Designing a minibinder against a Pseudomonas DUF6957 protein

The surface our binder covers on this DUF6957 family protein from Pseudomonas has two parts. On one side, helices expose leucine, isoleucine and phenylalanine side chains, with charged residues at the margins. On the other, loops and strands mix hydroxyl groups and arginines with aromatic rings. The binder, a helical protein of 78 residues, lays its first helix along the former and reaches the latter with a loop and its second helix.

Target sequence: MAAKTFPGKAFCVVKQWILIDLTVTPVEREKLTSLGLLPMTLFAHEIVLDSKGRFQSGMWVRSNFGKSFTEDYMFETKSTVYLLWGSGLRKEASIGAAFSMKAA

Starting binder: SEEEKKLYKKAYYDFLFKLYLQAMKNDIDLDDLDLFIKFEKFAKKKFNKIFKSKNLKKKISDEEFQKIIEEFKKELKQ

The predicted pose of the binder on its target:
């Protein structure tokens, strides 16, 4: 894998991931856009590696709202670049449904 | 009633969304799962206190959301 390192920013390699496109109202979209955010979040069942040691391997994660999603595998939030390893899912959900997601 | 449950959920998720954005403005890293769990518990408790009278249409200003975030920060230091 030839991805560039992100100096000073955490990165997190995840597997069994779900990218969630949030169904938002025009007001909600405006609030997100004003903060440089996308109506997108990430849920992943497995953390492979977390560069800041915040999570143990095998833990699940739910991200903040995304800032960017590039190259089909780099999902950036304010604090973290999530590297999407292997196959995953892309789904649509309301904000409430996304906030309710947890690993079983 | 089912109508009351729907109104409560709508009001709560609207409150949570706005508070979440306010937290981001204050550099609170909600990608941190432990911090997120604490934040969500705090948010639910605060919502129930503010909307105790069942006035689910009450508007909360940006300044009030900032005060709520400052309160959360104080709890984290303890």
């Amino acid at each position: 894998m030839a991805a560039k390192t992100f100096p000073g920013k955490a990165f997190c390699v995840v597997k069994q991931w779900i990218l969630i496109d949030l169904t938002v109202t025009p007001v909600e979209r405006e609030k997100l856009t004003s903060l440089g955010l996308l109506p997108m979040t990430l849920f992943a069942h497995e953390i492979v590696l977390d560069s800041k040691g915040r999570f143990q391997s095998g833990m699940w994660v739910r991200s903040n709202f995304g800032k960017s999603f590039t190259e089909d595998y780099m999902f950036e939030t304010k604090s973290t670049v999530y590297l999407l390893w292997g196959s995953g899912l892309r789904k649509e959900a309301s904000i409430g449904a996304a906030f309710s997601m947890k690993a079983a | 009633s089912e109508e009351e449950k729907k109104l409560y959920k709508k009001a709560y998720y609207d409150f949570l969304f706005k508070l979440y954005l306010q937290a981001m403005k204050n550099d609170i890293d909600l990608d941190d799962l432990d911090l997120f769990i604490k934040f969500e518990k705090f948010a639910k408790k605060k919502f129930n206190k503010i909307f105790k009278s069942k006035n689910l249409k009450k508007k909360i200003s940006d300044e009030e959301f900032q005060k709520i975030i400052e309160e959360f920060k104080k709890e984290l230091k303890q």

All structures and binding changes here come from a computer model assessing predicted interfaces, and none is measured. Each variant is built on the best design so far, called the reference, and compared with it. Mutations are always in the binder.

1. K18N/M24Q changes the first helix, where K18 only grazes the target's K31, and M24 rests against L37 and N64 with a backbone hydrogen bond to K78. The pair renders the binder stickier in the prediction, and the variant becomes the reference. N18 hydrogen bonds to K31, while Q24 keeps the L37 contact and backbone bond and adds a hydrogen bond to N64. Removing a positive charge near a lysine could help, as could the new polar bonds, but their shares cannot be separated.

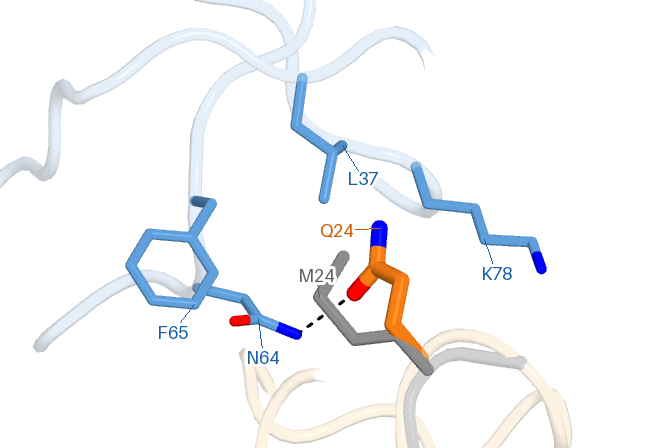
M24Q beside target L37, N64, F65 and K78, with the old side chain in gray, the new one in orange and target residues in blue. Here and below, any dashes link polar atoms that lie close in one sampled model; a bond that most other predictions lack is treated as absent in the text.

2. D29S shortens a loop residue that hydrogen bonds to the target's S79. This binder is predicted to bind far more weakly than the reference. Serine keeps that bond, although Q24 loses its backbone bond to K78. The missing charge may matter, since D29 forms a salt bridge with the target's R54 in the starting model, though that bridge is not evident in the current reference.

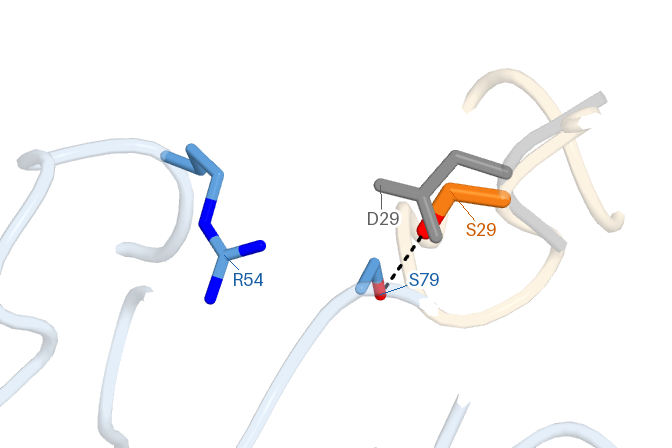
D29S with target R54 and S79.

3. Y13S/F17N replaces two aromatics on the first helix. Y13 lies on the target's G96 and F99 and hydrogen bonds to S100, while F17 nestles among E28, K31, L32, F65 and I95. The model reports severely impaired binding and cannot place the binder reliably. Small polar side chains probably leave this greasy patch poorly covered.

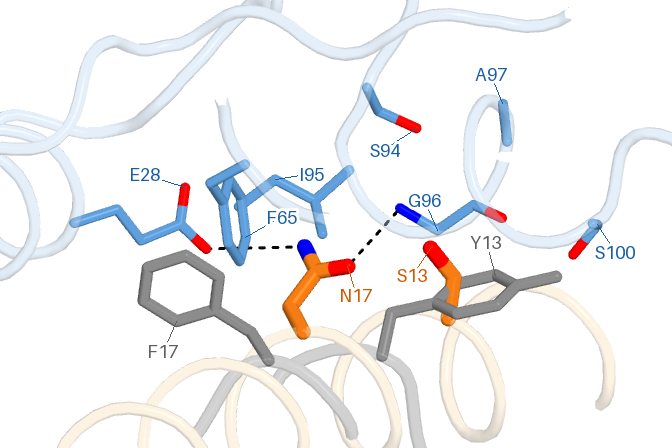
Y13S/F17N near target E28, F65, I95, G96 and S100.

4. Q24G/D29S removes the side chain that meets the target's L37, N64 and K78, and changes the loop's partner for S79. Carrying both, the binder is expected to be much weaker than the reference, and its position is uncertain. D29S is already costly alone, so we cannot tell what glycine adds, although it generally destabilizes helices.

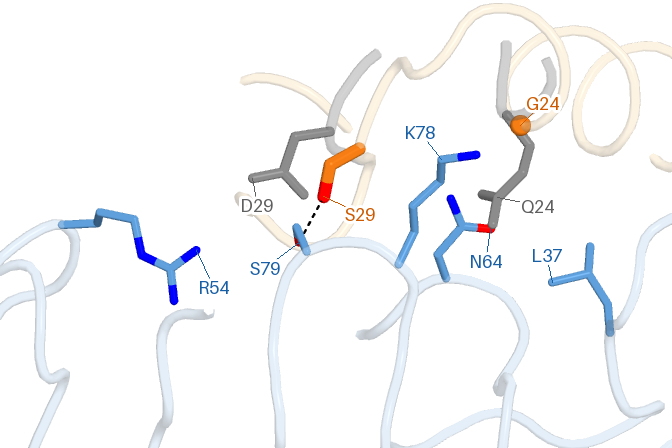
Q24G/D29S with target L37, R54, N64, K78 and S79.

5. F17L puts an aliphatic side chain in place of the ring surrounded by the target's E28, K31, L32, F65 and I95. Predicted affinity declines from the reference. Leucine retains E28, F65 and I95 and reaches F99, but lets go of K31 and L32. Greasiness alone seems insufficient here, and the broad, flat ring probably fills the space better.

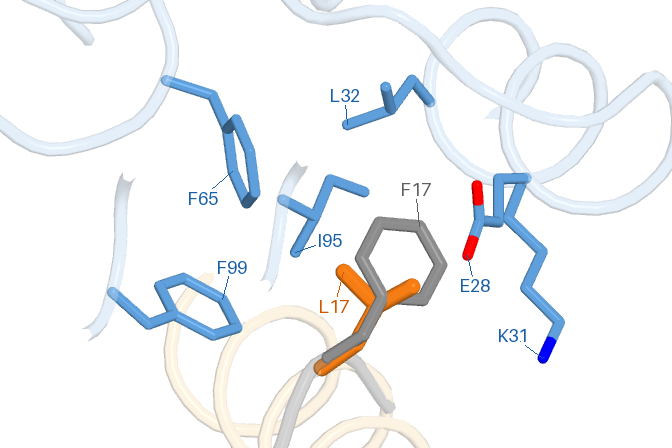
F17L among target E28, K31, L32, F65, I95 and F99.

6. L33N alters a second-helix residue that leans on the target's W60. As a result, modelled affinity is neither appreciably gained nor lost, and the reference stays. Asparagine still touches W60 and hydrogen bonds to its backbone. Elsewhere, Y13 gains contacts while L16 and Q24 lose some, so the changes may simply balance.

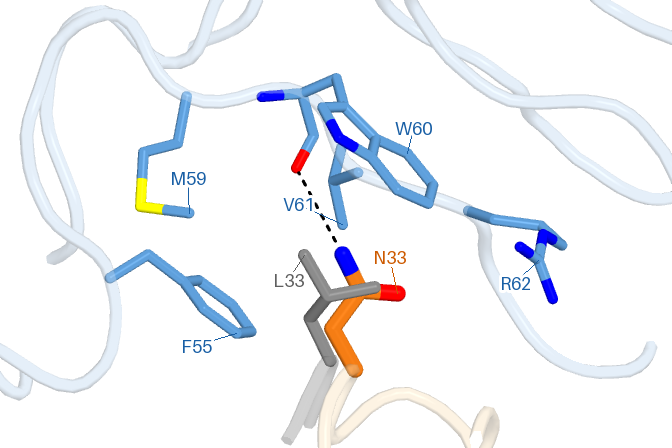
L33N near target F55, M59 and W60.

7. N18W/D31N changes the binder's partner for K31 along with a well-connected loop residue. D31 hydrogen bonds to the target's T77, S79, Y82 and N64 backbone, and also touches S63. The pair leaves the binder about as sticky as before in the model and is not kept. W18 spreads over V27, E28 and K31, while N31 retains only the Y82 bond and touches F55. Tryptophan's added packing may offset a poorer loop network, or both mutations may matter little.

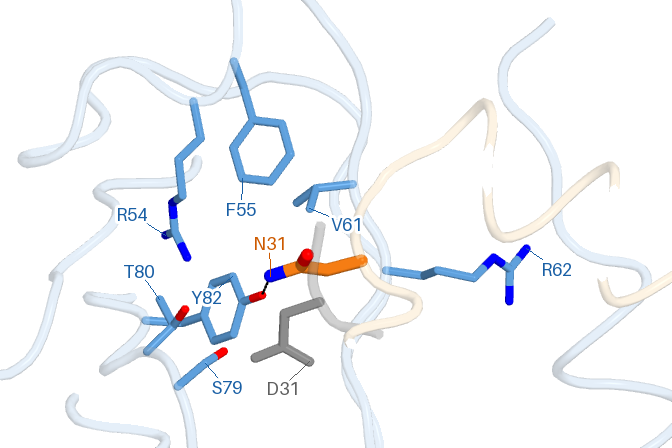
D31N near target F55, S79, T80 and Y82.

8. L16K/F17I changes neighbors on the first helix: L16 sits against the target's F99, and F17 occupies the patch around L32, F65 and I95. This binder is computed to bind far more weakly, with no dependable arrangement on the target. A charge beside F99 and a branched side chain in place of the ring are both plausible liabilities.

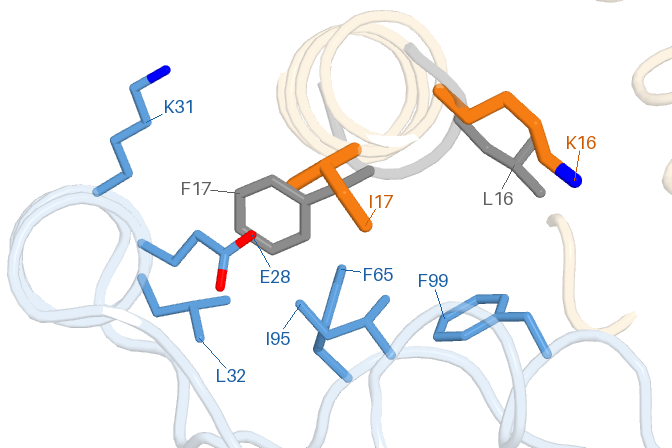
L16K/F17I with target L32, F65, I95 and F99.

9. L16Y/F17M revisits those positions and their contacts with the target's F99, L32, F65 and I95, using largely hydrophobic replacements. The model gives sharply impaired binding and fails to settle on a complex. An aromatic at 16 does not rescue this variant, which suggests that shape and placement matter along with hydrophobicity.

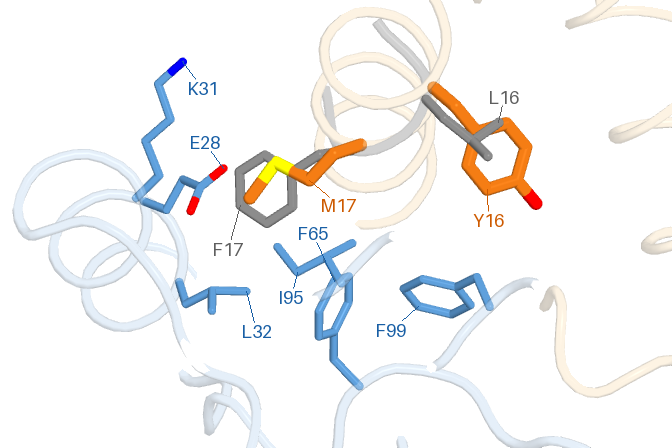
L16Y/F17M with target L32, F65, I95 and F99.

10. Y20K replaces a first-helix ring that lies against the target's F65 and F99. Carrying it, the binder is predicted to be stronger, and it becomes the reference. Lysine keeps the F99 contact, presumably through its hydrocarbon stem, but sits near the like-charged R62. The binder's F17 now reaches F99 as well. A slimmer neighbor may let that ring settle better, though the contacts do not fully explain the gain.

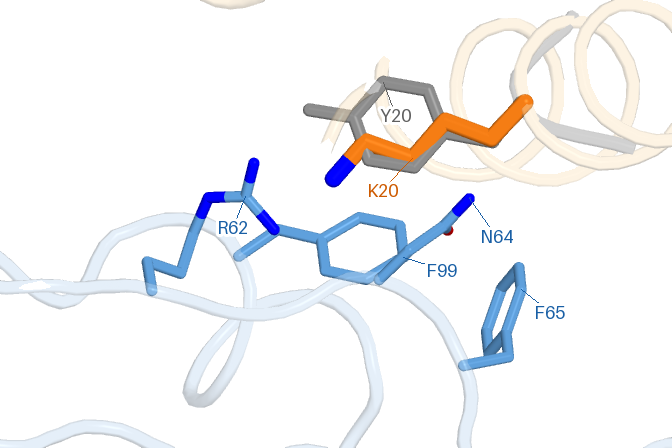
Y20K beside target R62, N64, F65 and F99.

11. D31L puts a hydrophobic side chain of similar size where aspartate bonds to the target's T77, S79, Y82 and N64 backbone. Computed affinity falls far below the reference. Leucine touches F55 and Y82 but cannot make those hydrogen bonds, and the binder's Y13 and F17 both slip off F99. This hydroxyl-rich site appears to need a polar partner.

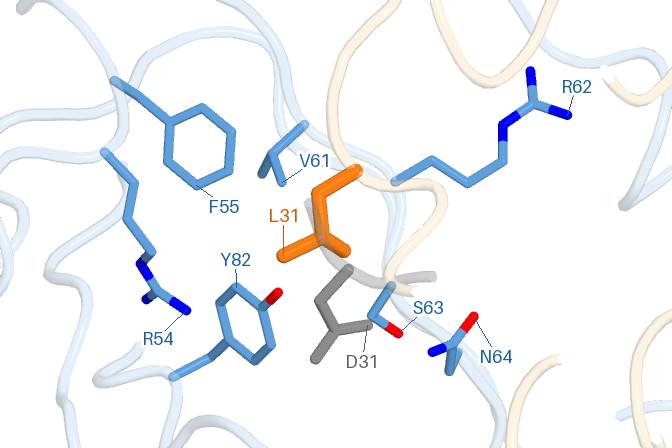
D31L near target F55, S63, N64 and Y82.

12. F17W/D29H enlarges the ring that meets the target's E28, L32, F65, I95 and F99, and replaces the aspartate bonded to S79. Much of the predicted affinity is lost as a result, and no trustworthy complex emerges. Tryptophan may crowd the patch, while histidine, like serine earlier, removes the negative charge at 29. Either could be responsible.

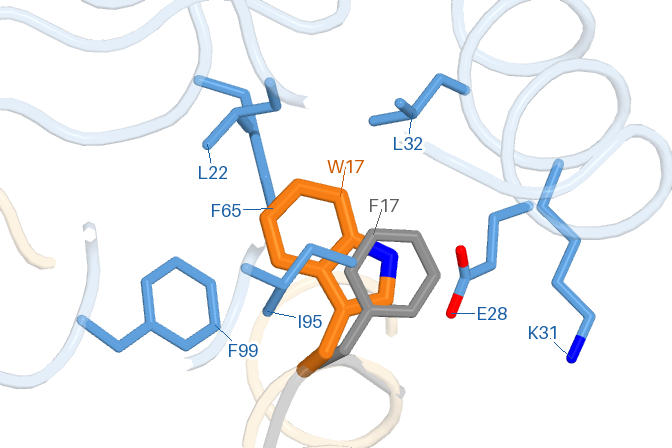
F17W, with the variant laid onto the earlier design's pose, among target L32, F65, I95 and F99.

13. Y13K/K25W changes the tyrosine covering the target's G96 and F99 and the lysine resting on L35. Together they make the binder far less sticky in the model, leaving its placement unresolved. Glycine offers a flat surface that suits a ring, so losing Y13 is a reasonable suspect, but a bulky W25 could also interfere.

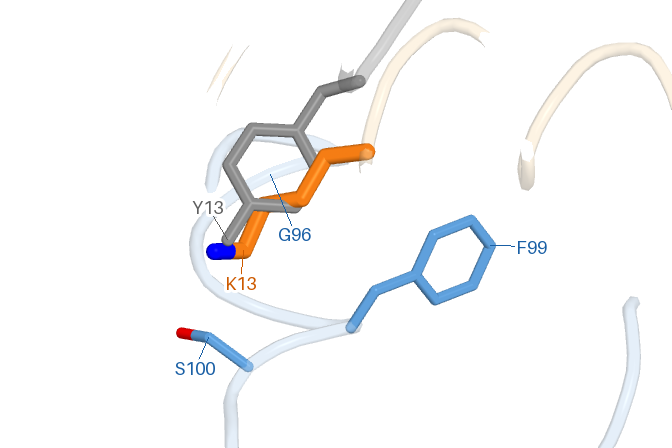
Y13K with target G96, F99 and S100.

14. L16A/D31N trims the leucine touching the target's F99 and neutralizes the aspartate bonded to T77, S79, Y82 and N64. This binder is expected to bind far more weakly, and the model cannot dock it convincingly. D31N is tolerated alongside N18W, which points toward L16A, unless tryptophan masks a cost in that earlier variant.

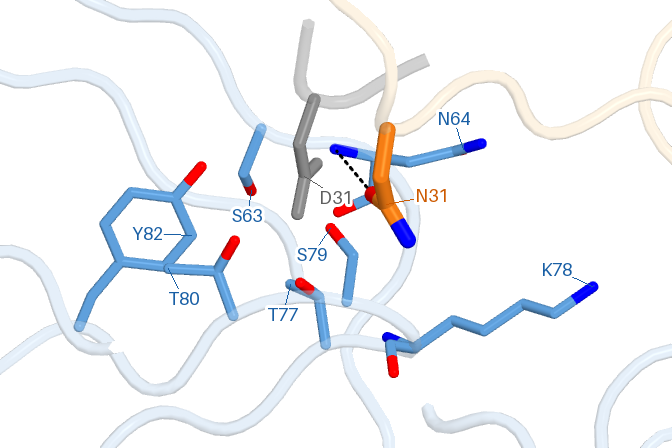
D31N among target S63, N64, T77, S79 and Y82.

15. L16R/F17Y puts a charge at the leucine beside the target's F99 and adds a hydroxyl to the ring facing L32, F65 and I95. The prediction is greatly impaired binding, without a reliable binding mode. Both mutations bring polar groups to a mostly nonpolar surface, where shedding water would probably be costly.

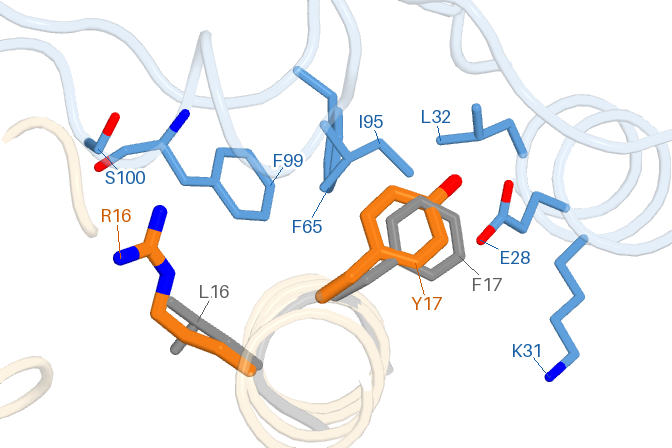
L16R/F17Y, laid onto the earlier design's pose, near target L32, F65, I95 and F99.

16. I68F changes a third-helix residue that has no persistent contact with the target. Carrying it, the binder is about the same in predicted strength, so the reference stands. Phenylalanine makes no lasting contact either, consistent with a position away from the interface.

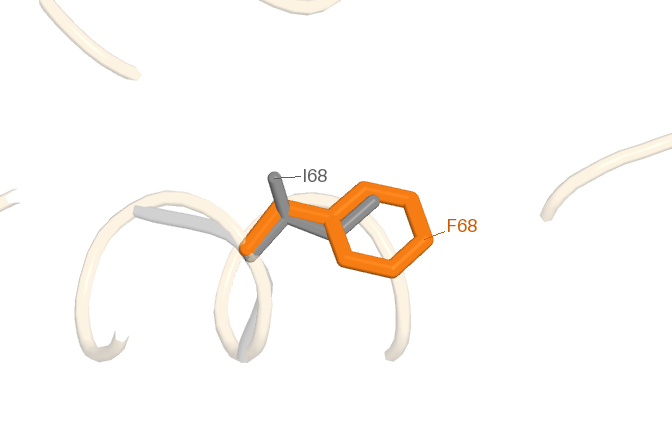
I68F, with no target residue close enough to draw.

17. K20L/D31T replaces the lysine lying on the target's F99 near R62, and the aspartate bonded to T77, S79, Y82 and N64. Modelled affinity drops relative to the reference. L20 meets F65, I95 and F99, but T31 only brushes its surroundings, and the binder's Y13 and L16 lose F99. The missing loop bonds may outweigh any benefit from leucine, though neither mutation is tested alone.

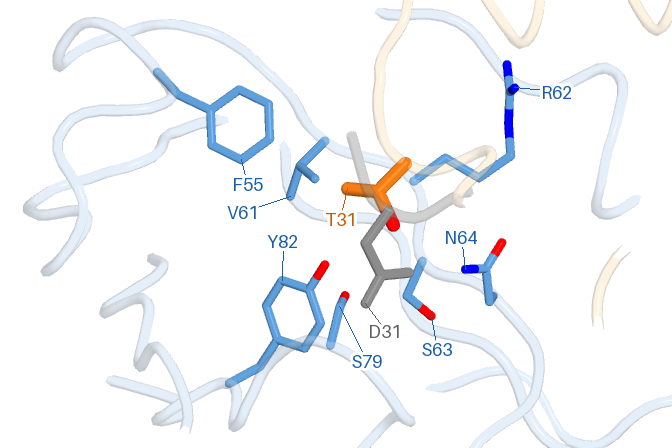
D31T near target F55, S63, N64, S79 and Y82.

18. L33Y/F36Q changes the second helix, where L33 touches the target's M59 and W60 and F36 lies against R62. As a result, predicted affinity is gained, and this variant becomes the reference. Y33 extends the packing to F55, while Q36 hydrogen bonds to both the side chain and backbone of R62. A broader ring suits the aromatic cluster and an amide suits arginine, so either or both may contribute.

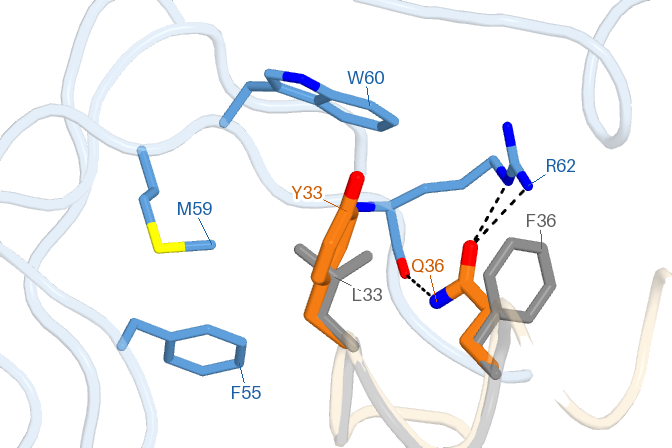
L33Y/F36Q with target F55, M59, W60 and R62.

19. L16I/D31L swaps the leucine on the target's F99 for its isomer and replaces the aspartate bonded to T77, S79, Y82 and N64. The pair renders the binder much less sticky by the model's estimate and is dropped. I16 still touches F99, but L31 meets only F55, and Y13 and F17 again lose F99. This echoes D31L alone, so the lost polar network is a likely explanation.

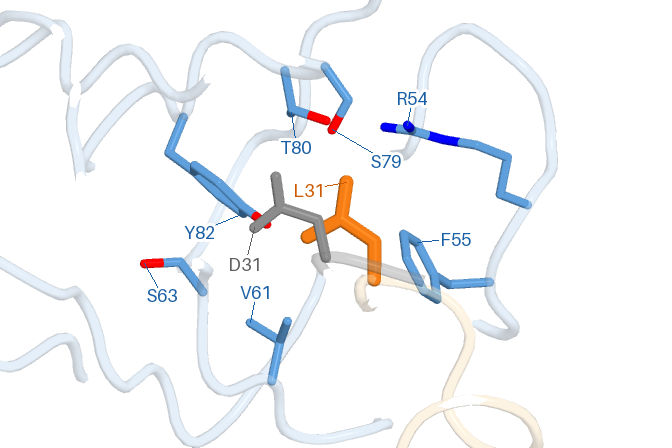
D31L near target F55, S63, S79 and Y82.

The best design overall is variant 18, which carries K18N/Y20K/M24Q/L33Y/F36Q. It is predicted to bind far better than the starting binder, and its interface is modelled with confidence.

Final binder: SEEEKKLYKKAYYDFLFNLKLQAQKNDIDLDDYDLQIKFEKFAKKKFNKIFKSKNLKKKISDEEFQKIIEEFKKELKQ

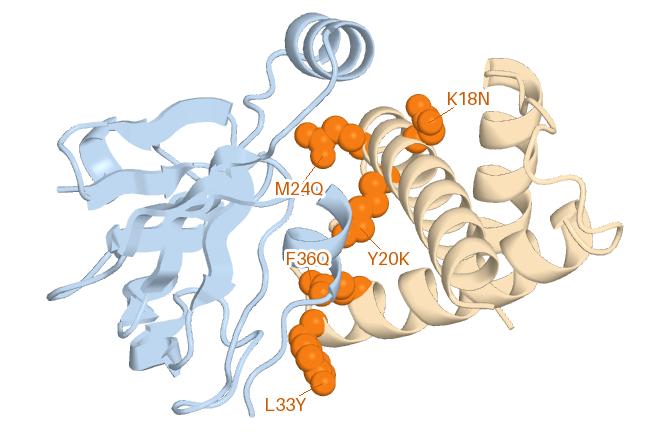
The whole final complex, with the target in pale blue, the binder in pale orange and side chains that differ from the start as orange spheres.

So what does this target want? On its hydrophobic patch, formed by L32, F65, I95, G96 and F99, the predictions favor keeping the binder's Y13, L16 and F17. The evidence is most direct for F17, where even leucine falls short, while positions 13 and 16 are changed only in pairs. Next door, lysine is preferred to tyrosine at 20, and the binder's L21 and K25 cover the target's L35.

In the binder's loop, the predictions favor aspartate at both 29 and 31. In the final model, D29 pairs with the target's R54 and S79, while D31 bonds to T77, S79, Y82 and the N64 backbone. Around these, the favored design uses amides at 18, 24 and 36 to meet the target's K31, N64 and R62, and a tyrosine at 33 to cover F55, M59 and W60, although these mutations arrive in pairs. The predictions argue against small or charged replacements at 13 and 16, disturbing the ring at 17, removing the charge at 29, and placing a greasy side chain in the polar site at 31.